# Fitting an antibody to an FBD domain-containing protein

Our target is an FBD domain-containing protein from Panagrolaimus sp. JU765, or possibly one domain of it. The site spans beta strands and neighboring loops, mixing hydrophobic and charged side chains.

Here is the target: MEIVSKLNHLKFCYISNHLPSEKLLKFVDAFPKLPMLTLHGKMDDELLKLLASKSSTSNPLKGLMLRPFSGFSIDAVERFFKRATFVHKSSIVLKINATLSEVEEMFKRIDKFEVILLEQEETEVKMKLKKLDEEIFITFATLLNL

And here is our starting antibody Fv: VH: QVQLQESGPGLVKPSETLSLTCTVSGFSSDYPFIHWVRQAPGKGLEWLGVIDTTGLGLYNTPFTSRLTISVDTSKNQFSLKLSSVTAADTAVYYCARERSQYLLHWGQGTLVTVSS VL: EIVLTQSPDFQSVTPKEKVTITCRASQSVGTNLHWYQQKPDQSPKLLIKHASKLESGIPSRFSGSGSGTDFTLTINSLEAEDAATYYCQQSFDPLYTFGQGTKLEIK

Computed backbone of the complex, before any changes:
């Protein structure tokens, strides 16, 4: 597990994990706040559940880049967006084991966001999510398993 | 059409702070990932770090104590500061815009010389 | 950190020859490997994205292949303007890395 952070300015935390996902979960859970988190490597859907549950109006999510080796399930991503609390102009990057069509249908089921497709390329899609009853925008980029 | 322009002083004294600005224009996306890459004379490309307009990013490991990358969204400007510079920090500094995990649009680069 | 090792470091080449440059990653990067060309006093220019996909406007004599740890950039029928330094870059890890470069010169 490699950790690279800059605590004095942007407060990033970068983790490259090759250990079992349970150990990663314990490590992440030990921090009461992670303002910016980049994770690459071995992780599973339980990480999304954990991060959503740690978020609140007093501790909203601001920046996440989560790149699991195999990608998150669409069901886990749906639960994450239903549960999590976000700051205005947050940035969320997820690798997802799904097609673009499945992601678009997911946001229709959630029914909390107006979705604006900004860019699409073969392996990456970028969207702007506007929370319907608030002035909160989220930049969402997904790395698709194609 | 996306354009990036680096600007800043070409000469910096040892132990001082190198400060550069990248101005980005010409695209419809609100939240680009902007990377900083440098190249010492006669040497290869060295990735320094990345940031987007929300502050999500990271720094290359050797630079975590000296490097600050920031953004001023009102001006579409990305800034790089590198503290405590030495002659080893003499390089051409580039900013570049990521597209789908590759660096498609590059600035022309600006040479910074660290010399007494 | 993912280290990219290019081979050769330098090659003197004759026009019209086929040139092959390799990039080996210290761990698998899937197809998240990209190739750049840099001519003297110029910014790097993207040639090949995602291991094998030619960027728009790049001559078809350039091609890329490979996946995992071993990647190849090929120039079929080298032209004089192809004298440049070539770099591979991985994006599998959000901490991007470049290979050390391969310089091609014309004999």
């Amino acid at each position: 597990m490699e950790i690279v952070s800059k605590l004095n300015h942007l407060k990033f935390c970068y983790i490259s994990n090759h250990l079992p996902s349970e150990k990663l979960l314990k490590f992440v859970d030990a921090f009461p706040k992670l303002p910016m988190l980049t994770l690459h490597g071995k992780m599973d859907d339980e990480l999304l559940k954990l991060l959503a549950s740690k978020s609140s109006t007093s501790n909203p999510l601001k920046g996440l880049m989560l790149r699991p080796f195999s990608g998150f399930s669409i069901d886990a991503v749906e639960r994450f967006f239903k549960r999590a609390t976000f700051v205005h102009k947050s940035s969320i990057v997820l690798k997802i084991n799904a097609t673009l069509s499945e992601v678009e249908e997911m946001f229709k089921r959630i029914d909390k966001f107006e979705v604006i497709l900004l860019e699409q390329e073969e392996t990456e899609v970028k969207m702007k999510l506007k929370k319907l009853d608030e002035e909160i925008f989220i930049t969402f980029a997904t790395l698709l398993n194609l | 059409q996306v354009q990036l322009q680096e600007s800043g002083p070409g000469l910096v004294k040892p132990s001082e702070t190198l400060s550069l600005t990248c101005t980005v224009s010409g695209f419809s996306s609100d939240y680009p990932f902007i990377h900083w890459v440098r190249q010492a004379p006669g040497k290869g490309l060295e990735w320094l770090g990345v940031i987007d307009t929300t502050g999500l990013g990271l720094y290359n490991t050797p630079f975590t104590s000296r490097l600050t990358i920031s953004v001023d969204t009102s001006k579409n400007q990305f800034s790089l500061k590198l503290s405590s510079v030495t002659a080893a920090d003499t390089a051409v500094y580039y900013c570049a815009r990521e597209r789908s995990q590759y660096l498609l649009h590059w600035g022309q680069g600006t040479l910074v010389t660290v010399s007494s | 950190e993912i280290v990219l090792t290019q081979s050769p470091d330098f090659q003197s080449v004759t026009p019209k020859e086929k040139v092959t440059i390799t990039c080996r990653a210290s761990q698998s990067v899937g197809t998240n490997l990209h190739w750049y060309q840099q001519k003297p006093d110029q910014s790097p220019k993207l040639l090949i994205k995602h291991a094998s996909k030619l960027e728009s406007g790049i001559p078809s004599r350039f091609s890329g292949s490979g996946s995992g740890t071993d990647f190849t950039l090929t120039i079929n029928s080298l032209e004089a303007e192809d004298a440049a330094t070539y770099y591979c870059q991985q994006s599998f890890d959000p901490l991007y890395t470049f290979g050390q470069g391969t310089k091609l010169e014309i004999k």

Numbering runs sequentially along each chain, without an antibody scheme. Every structure we discuss, and every gain, loss or tie, is computed rather than measured. Each candidate builds on the current lead, initially this Fv.

## Heavy-chain L to I at position 56; light-chain S to N at 91 and D to N at 93

Heavy-chain L56 rests against target M36, G63, L64 and S91. Light-chain S91 makes a backbone hydrogen bond with target R67, while light-chain D93 hydrogen-bonds to target Y14 and touches H40.

The predicted outcome is a far looser binder than the current lead. No reliable pose emerges, and we cannot single out a culprit.

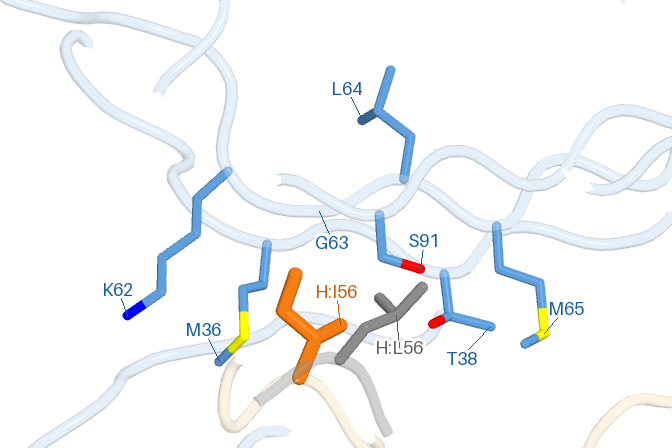
Heavy-chain L to I at position 56, old side chain gray and new orange, with target residues including M36, G63 and L64 in blue. Throughout, dashed lines are the polar contacts of just the one model drawn; only those that persist from model to model count as bonds in the text.

## Light-chain P to Y at position 94

This proline nestles among target Y14, T38, H40, M65 and R67.

Our model suggests that tyrosine severely hinders recognition, so proline stays. The new ring reaches target V93 but gives up Y14 and H40. Proline's compact, rigid shape probably fits the loop to this surface.

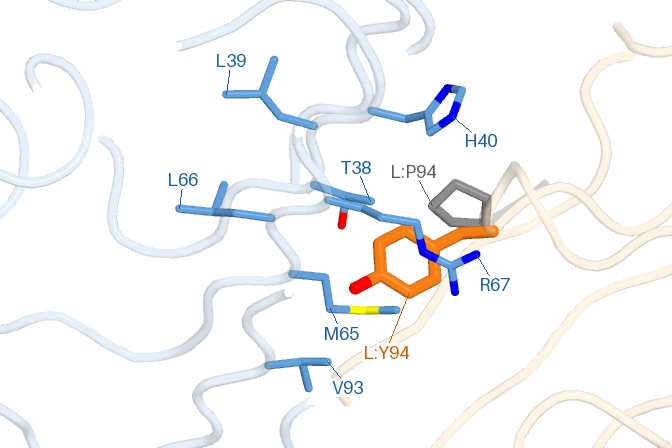
Light-chain P to Y at position 94, with target T38, H40, M65, R67 and V93.

## Heavy-chain Y to K at position 59; light-chain F to Y at 92

Heavy-chain Y59 touches target K6 and F12. Light-chain F92 lies against target H40 and F69, with backbone hydrogen bonds to H40 and R67.

The binder bearing both mutations is predicted to stick far worse than the current lead. Without a trustworthy pose, the cause remains open.

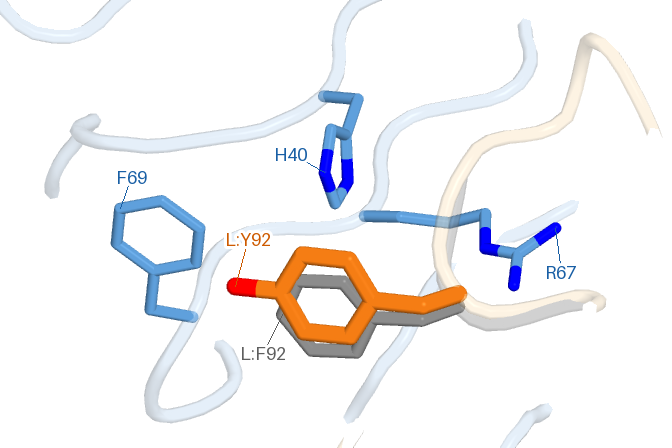
Light-chain F to Y at position 92, overlaid on the earlier pose beside target H40, R67 and F69.

## Heavy-chain D to S at position 30

Here serine replaces an aspartate that forms a salt bridge with target K128.

The computed verdict on binding: greatly weakened relative to the current lead. The pose is uncertain, but neutral serine cannot supply that charge pairing, which likely explains the loss.

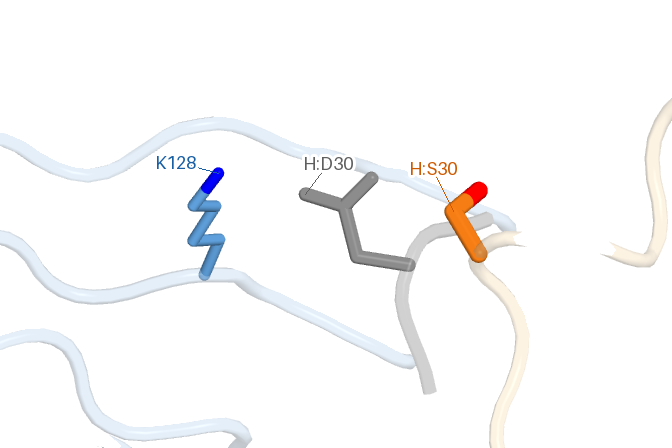
Heavy-chain D to S at position 30, overlaid on the earlier pose beside target K128.

## Heavy-chain G to W at position 55; light-chain L to F at 95

Heavy-chain G55 grazes target F12 and M36, and light-chain L95 leans on target Y14.

This candidate is expected to bind much more loosely, so our starting design remains the current lead. We get no dependable pose, though either larger side chain might crowd the interface.

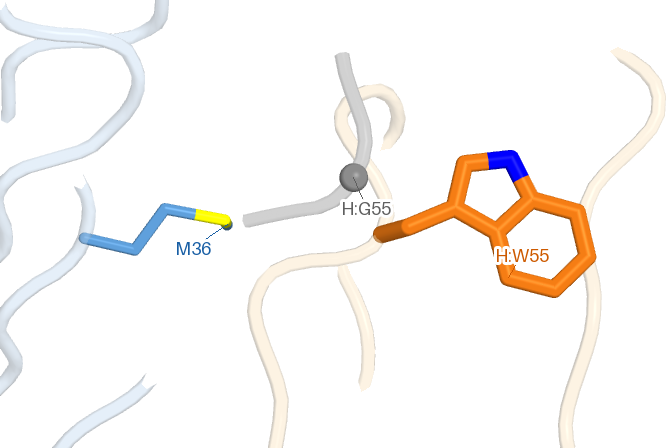
Heavy-chain G to W at position 55, with target M36.

## Heavy-chain Y to L at position 59; light-chain F to W at 92

We return to heavy-chain Y59, against target K6 and F12, and light-chain F92, against target H40 and F69.

Our model suggests that this pair enhances recognition, and the candidate becomes the current lead. Leucine retains target F12. Tryptophan covers target H40 and F69 and keeps the backbone bond to R67. Some hydrogen bonds disappear, so the contacts offer no clear explanation, and neither mutation alone earns credit.

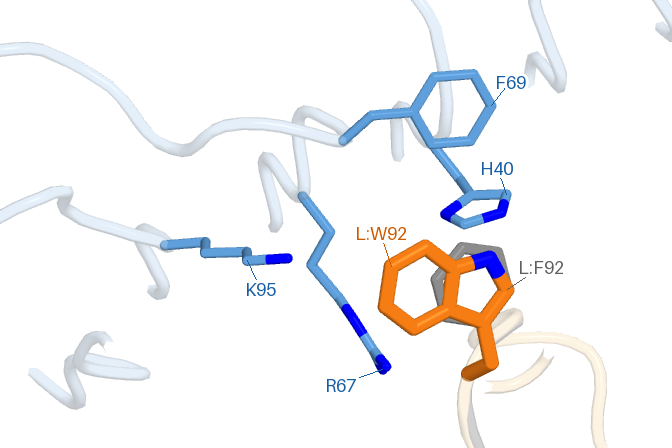
Light-chain F to W at position 92, with target H40, R67 and F69.

## Heavy-chain L to M at position 58

In the current lead, this leucine sits against target T38.

With methionine, the binder is predicted to stick less well, so we keep leucine. Methionine touches target Y14 instead, and heavy-chain T54 loses target K89. Perhaps branched leucine seats the loop better than a flexible chain does.

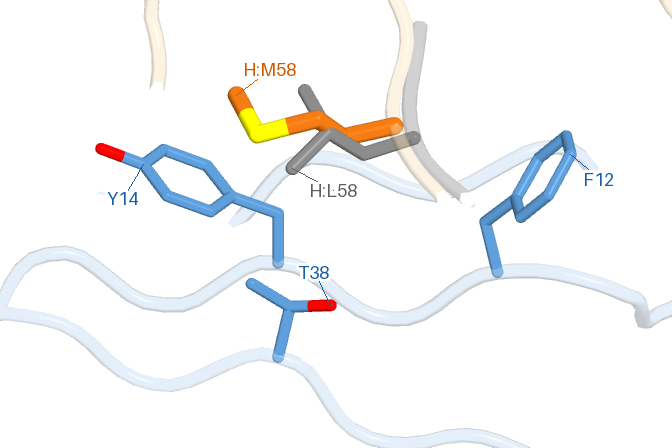
Heavy-chain L to M at position 58, with target F12, Y14 and T38.

## Heavy-chain L to F at position 56

Now phenylalanine replaces the leucine lying on target M36, G63, L64 and S91.

Computed binding is improved relative to the current lead, and we carry the mutation forward. The ring keeps those partners and adds target L37 and M65. Its flat face probably covers this largely hydrophobic patch more fully, with target G63 leaving room.

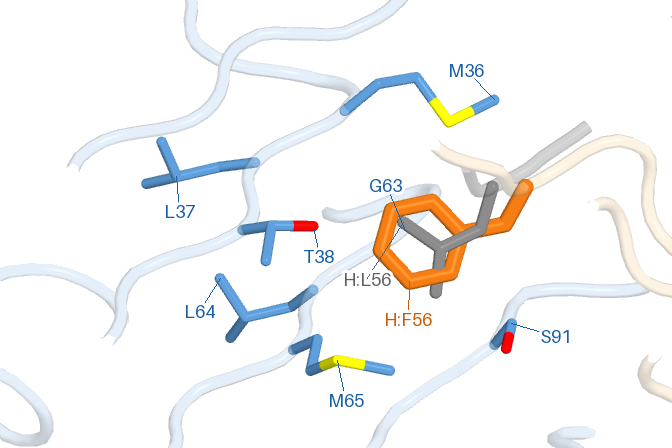
Heavy-chain L to F at position 56, with target M36, L37, G63 and M65.

## Heavy-chain G to P at position 57

Next door, this glycine only brushes target F12.

The prediction for proline is a far looser binder than the current lead, with no convincing pose. Proline restricts the backbone, so the loop may need a shape that glycine permits.

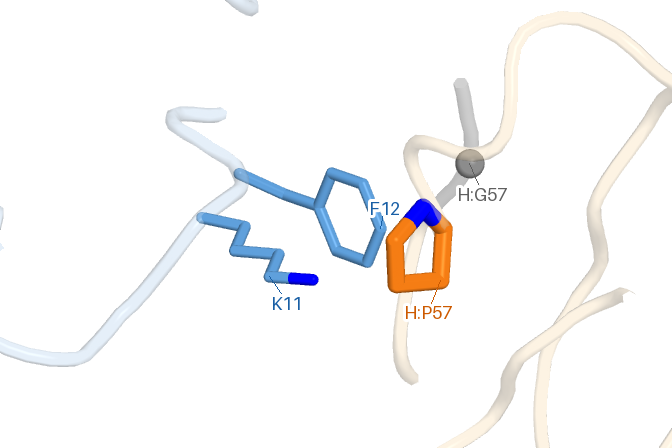
Heavy-chain G to P at position 57, overlaid on the earlier pose beside target K11 and F12.

## Heavy-chain F to W at position 56 and G to W at 57

Heavy-chain F56 covers the patch around target M36 and G63, while the adjacent glycine skims target F12.

Our model suggests that the paired tryptophans strongly hinder recognition, and we keep neither. Heavy-chain W56 hydrogen-bonds to target T38 but loses L37, G63, L64 and S91. Heavy-chain W57 meets target F12 and M36. Together they may be too bulky to settle in.

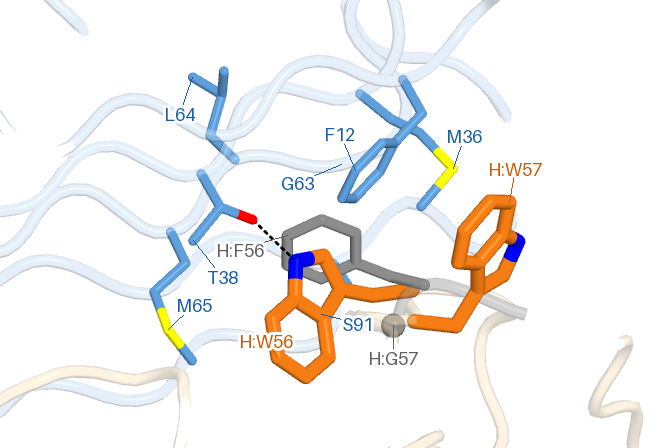
Heavy-chain F to W at position 56 and G to W at 57, with target F12, M36, T38 and M65.

## Heavy-chain D to N at position 52 and Q to R at 101; light-chain W to F at 92

Heavy-chain D52 hydrogen-bonds to target S91, and heavy-chain Q101 lightly contacts target R67, E124 and L143. Light-chain W92 engages target H40, F69 and R67.

This binder is predicted to stick about as well as the current lead, which stays. Asparagine preserves the hydrogen bond, and phenylalanine keeps the ring contacts but loses the backbone bond to target R67. Arginine forms a salt bridge with target E124 yet presses against positive R67, so its effects may cancel.

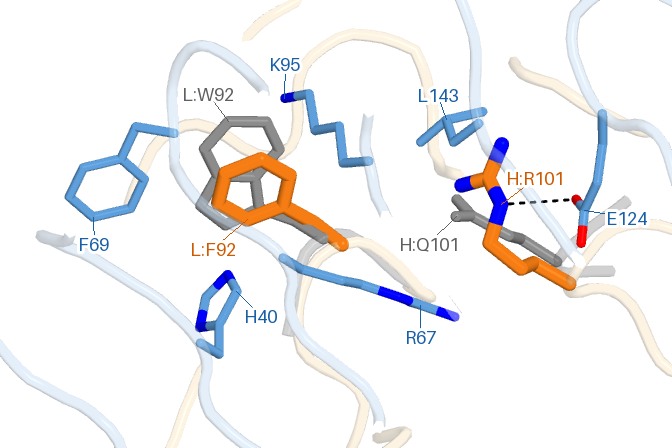
Light-chain W to F at position 92 and heavy-chain Q to R at 101, with target H40, R67, F69 and E124.

## Heavy-chain S to L at position 29, D to N at 52 and Y to F at 102

Heavy-chain S29 has no lasting target contact. Heavy-chain D52 and Y102 hydrogen-bond to target S91 and E121, respectively.

The computed verdict is improved binding, and all three mutations join the current lead. Leucine also lacks a steady partner, asparagine keeps its bond, and phenylalanine scarcely reaches target E121. But notice heavy-chain Y31: it gains a hydrogen bond to target S91 and packing against L118 and F137. The benefit may come indirectly, from that loop resettling, though we cannot assign it to one mutation.

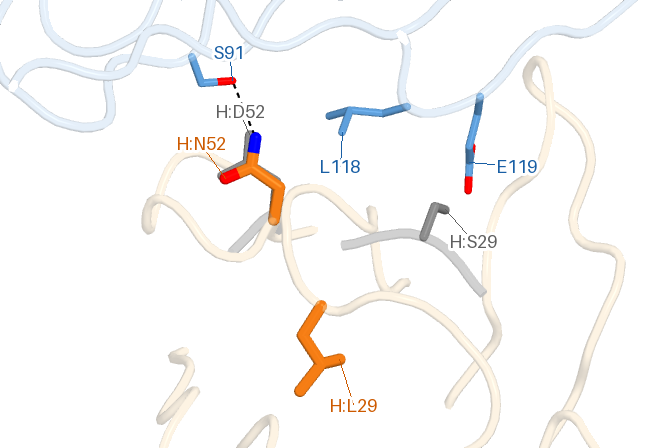
Heavy-chain D to N at position 52 and S to L at 29, with target S91, L118 and E119.

## Heavy-chain F to W at position 33; light-chain W to F at 92

Heavy-chain F33 now touches target K126, and light-chain W92 lies against target H40 and F69.

The modelled outcome is binding on par with the current lead, which we retain. Heavy-chain W33 switches to target M65 and V93, perhaps an even trade, while light-chain F92 keeps its predecessor's contacts.

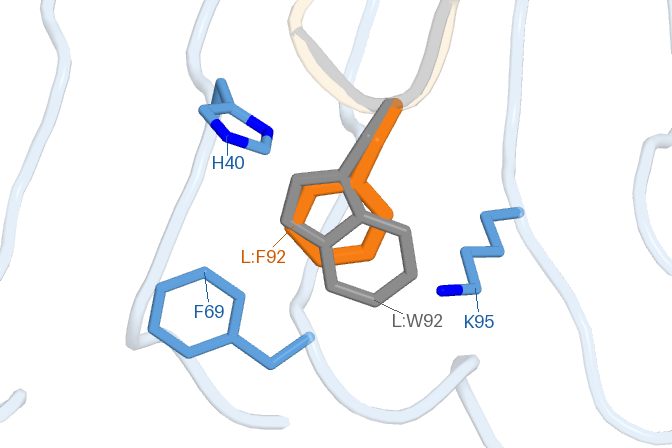
Light-chain W to F at position 92, with target H40, F69 and K95.

## Heavy-chain Y to Q at position 31 and R to G at 99

Heavy-chain Y31 hydrogen-bonds to target S91 and T139 and lies among L118, K126, F137 and I138. Heavy-chain R99 forms salt bridges with target E119 and E121.

Our model suggests that these mutations hinder recognition, so the current lead stands. Glutamine retains only a contact with target T139, and glycine just grazes target E124 and K126. Lost aromatic packing, lost charge pairing or both could be responsible.

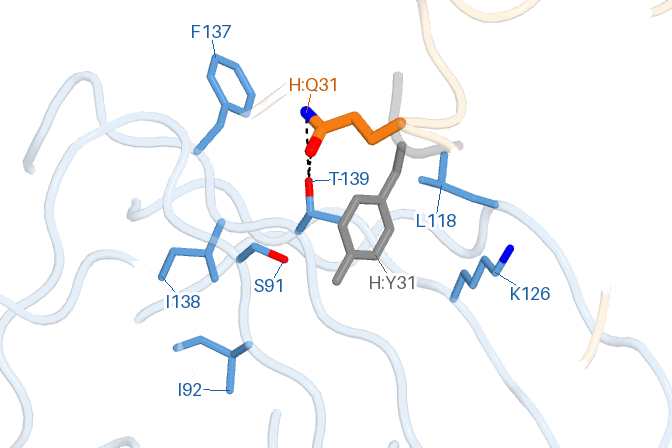
Heavy-chain Y to Q at position 31, with target S91, L118, K126, F137 and T139.

## What this target wants

The best design overall carries heavy-chain S to L at position 29, D to N at 52, L to F at 56, Y to L at 59 and Y to F at 102, plus light-chain F to W at 92. It is predicted to bind far better than the start, with a confidently modelled interface.

Its sequence is: VH: QVQLQESGPGLVKPSETLSLTCTVSGFSLDYPFIHWVRQAPGKGLEWLGVINTTGFGLLNTPFTSRLTISVDTSKNQFSLKLSSVTAADTAVYYCARERSQFLLHWGQGTLVTVSS VL: EIVLTQSPDFQSVTPKEKVTITCRASQSVGTNLHWYQQKPDQSPKLLIKHASKLESGIPSRFSGSGSGTDFTLTINSLEAEDAATYYCQQSWDPLYTFGQGTKLEIK

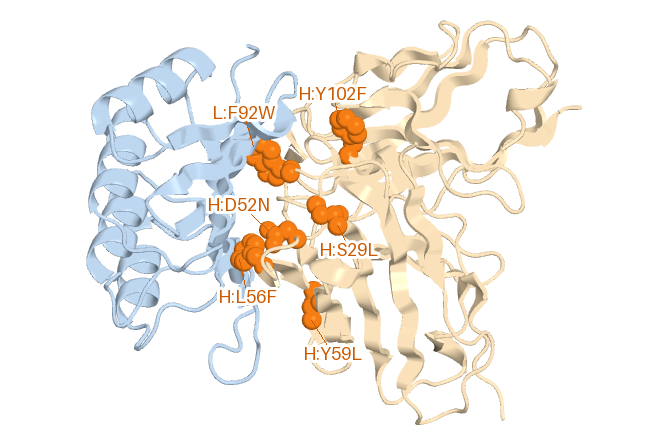
The final complex, target pale blue and binder pale orange, with side chains that differ from the start as orange spheres.

The predictions favor well-fitted rings on the target's strands. The clearest case is phenylalanine at heavy-chain 56, over target M36, G63 and M65. Heavy-chain Y31 combines packing with hydrogen bonds, and light-chain 92 appears to accept tryptophan or phenylalanine against target H40 and F69. Near target T38, the predictions prefer branched heavy-chain L58 and compact light-chain P94.

They also favor complementary charges: heavy-chain D30 facing target K128, and heavy-chain R97 and R99 with light-chain K53 along the acidic stretch of target E119, E121 and E122. Only the first pairing is tested alone.

Finally, they argue against stripping out those charges, or putting proline or bulky rings in place of heavy-chain G55 and G57, although the rings are tried only alongside other mutations. The preferred arrangement keeps heavy-chain F56 between its two glycines.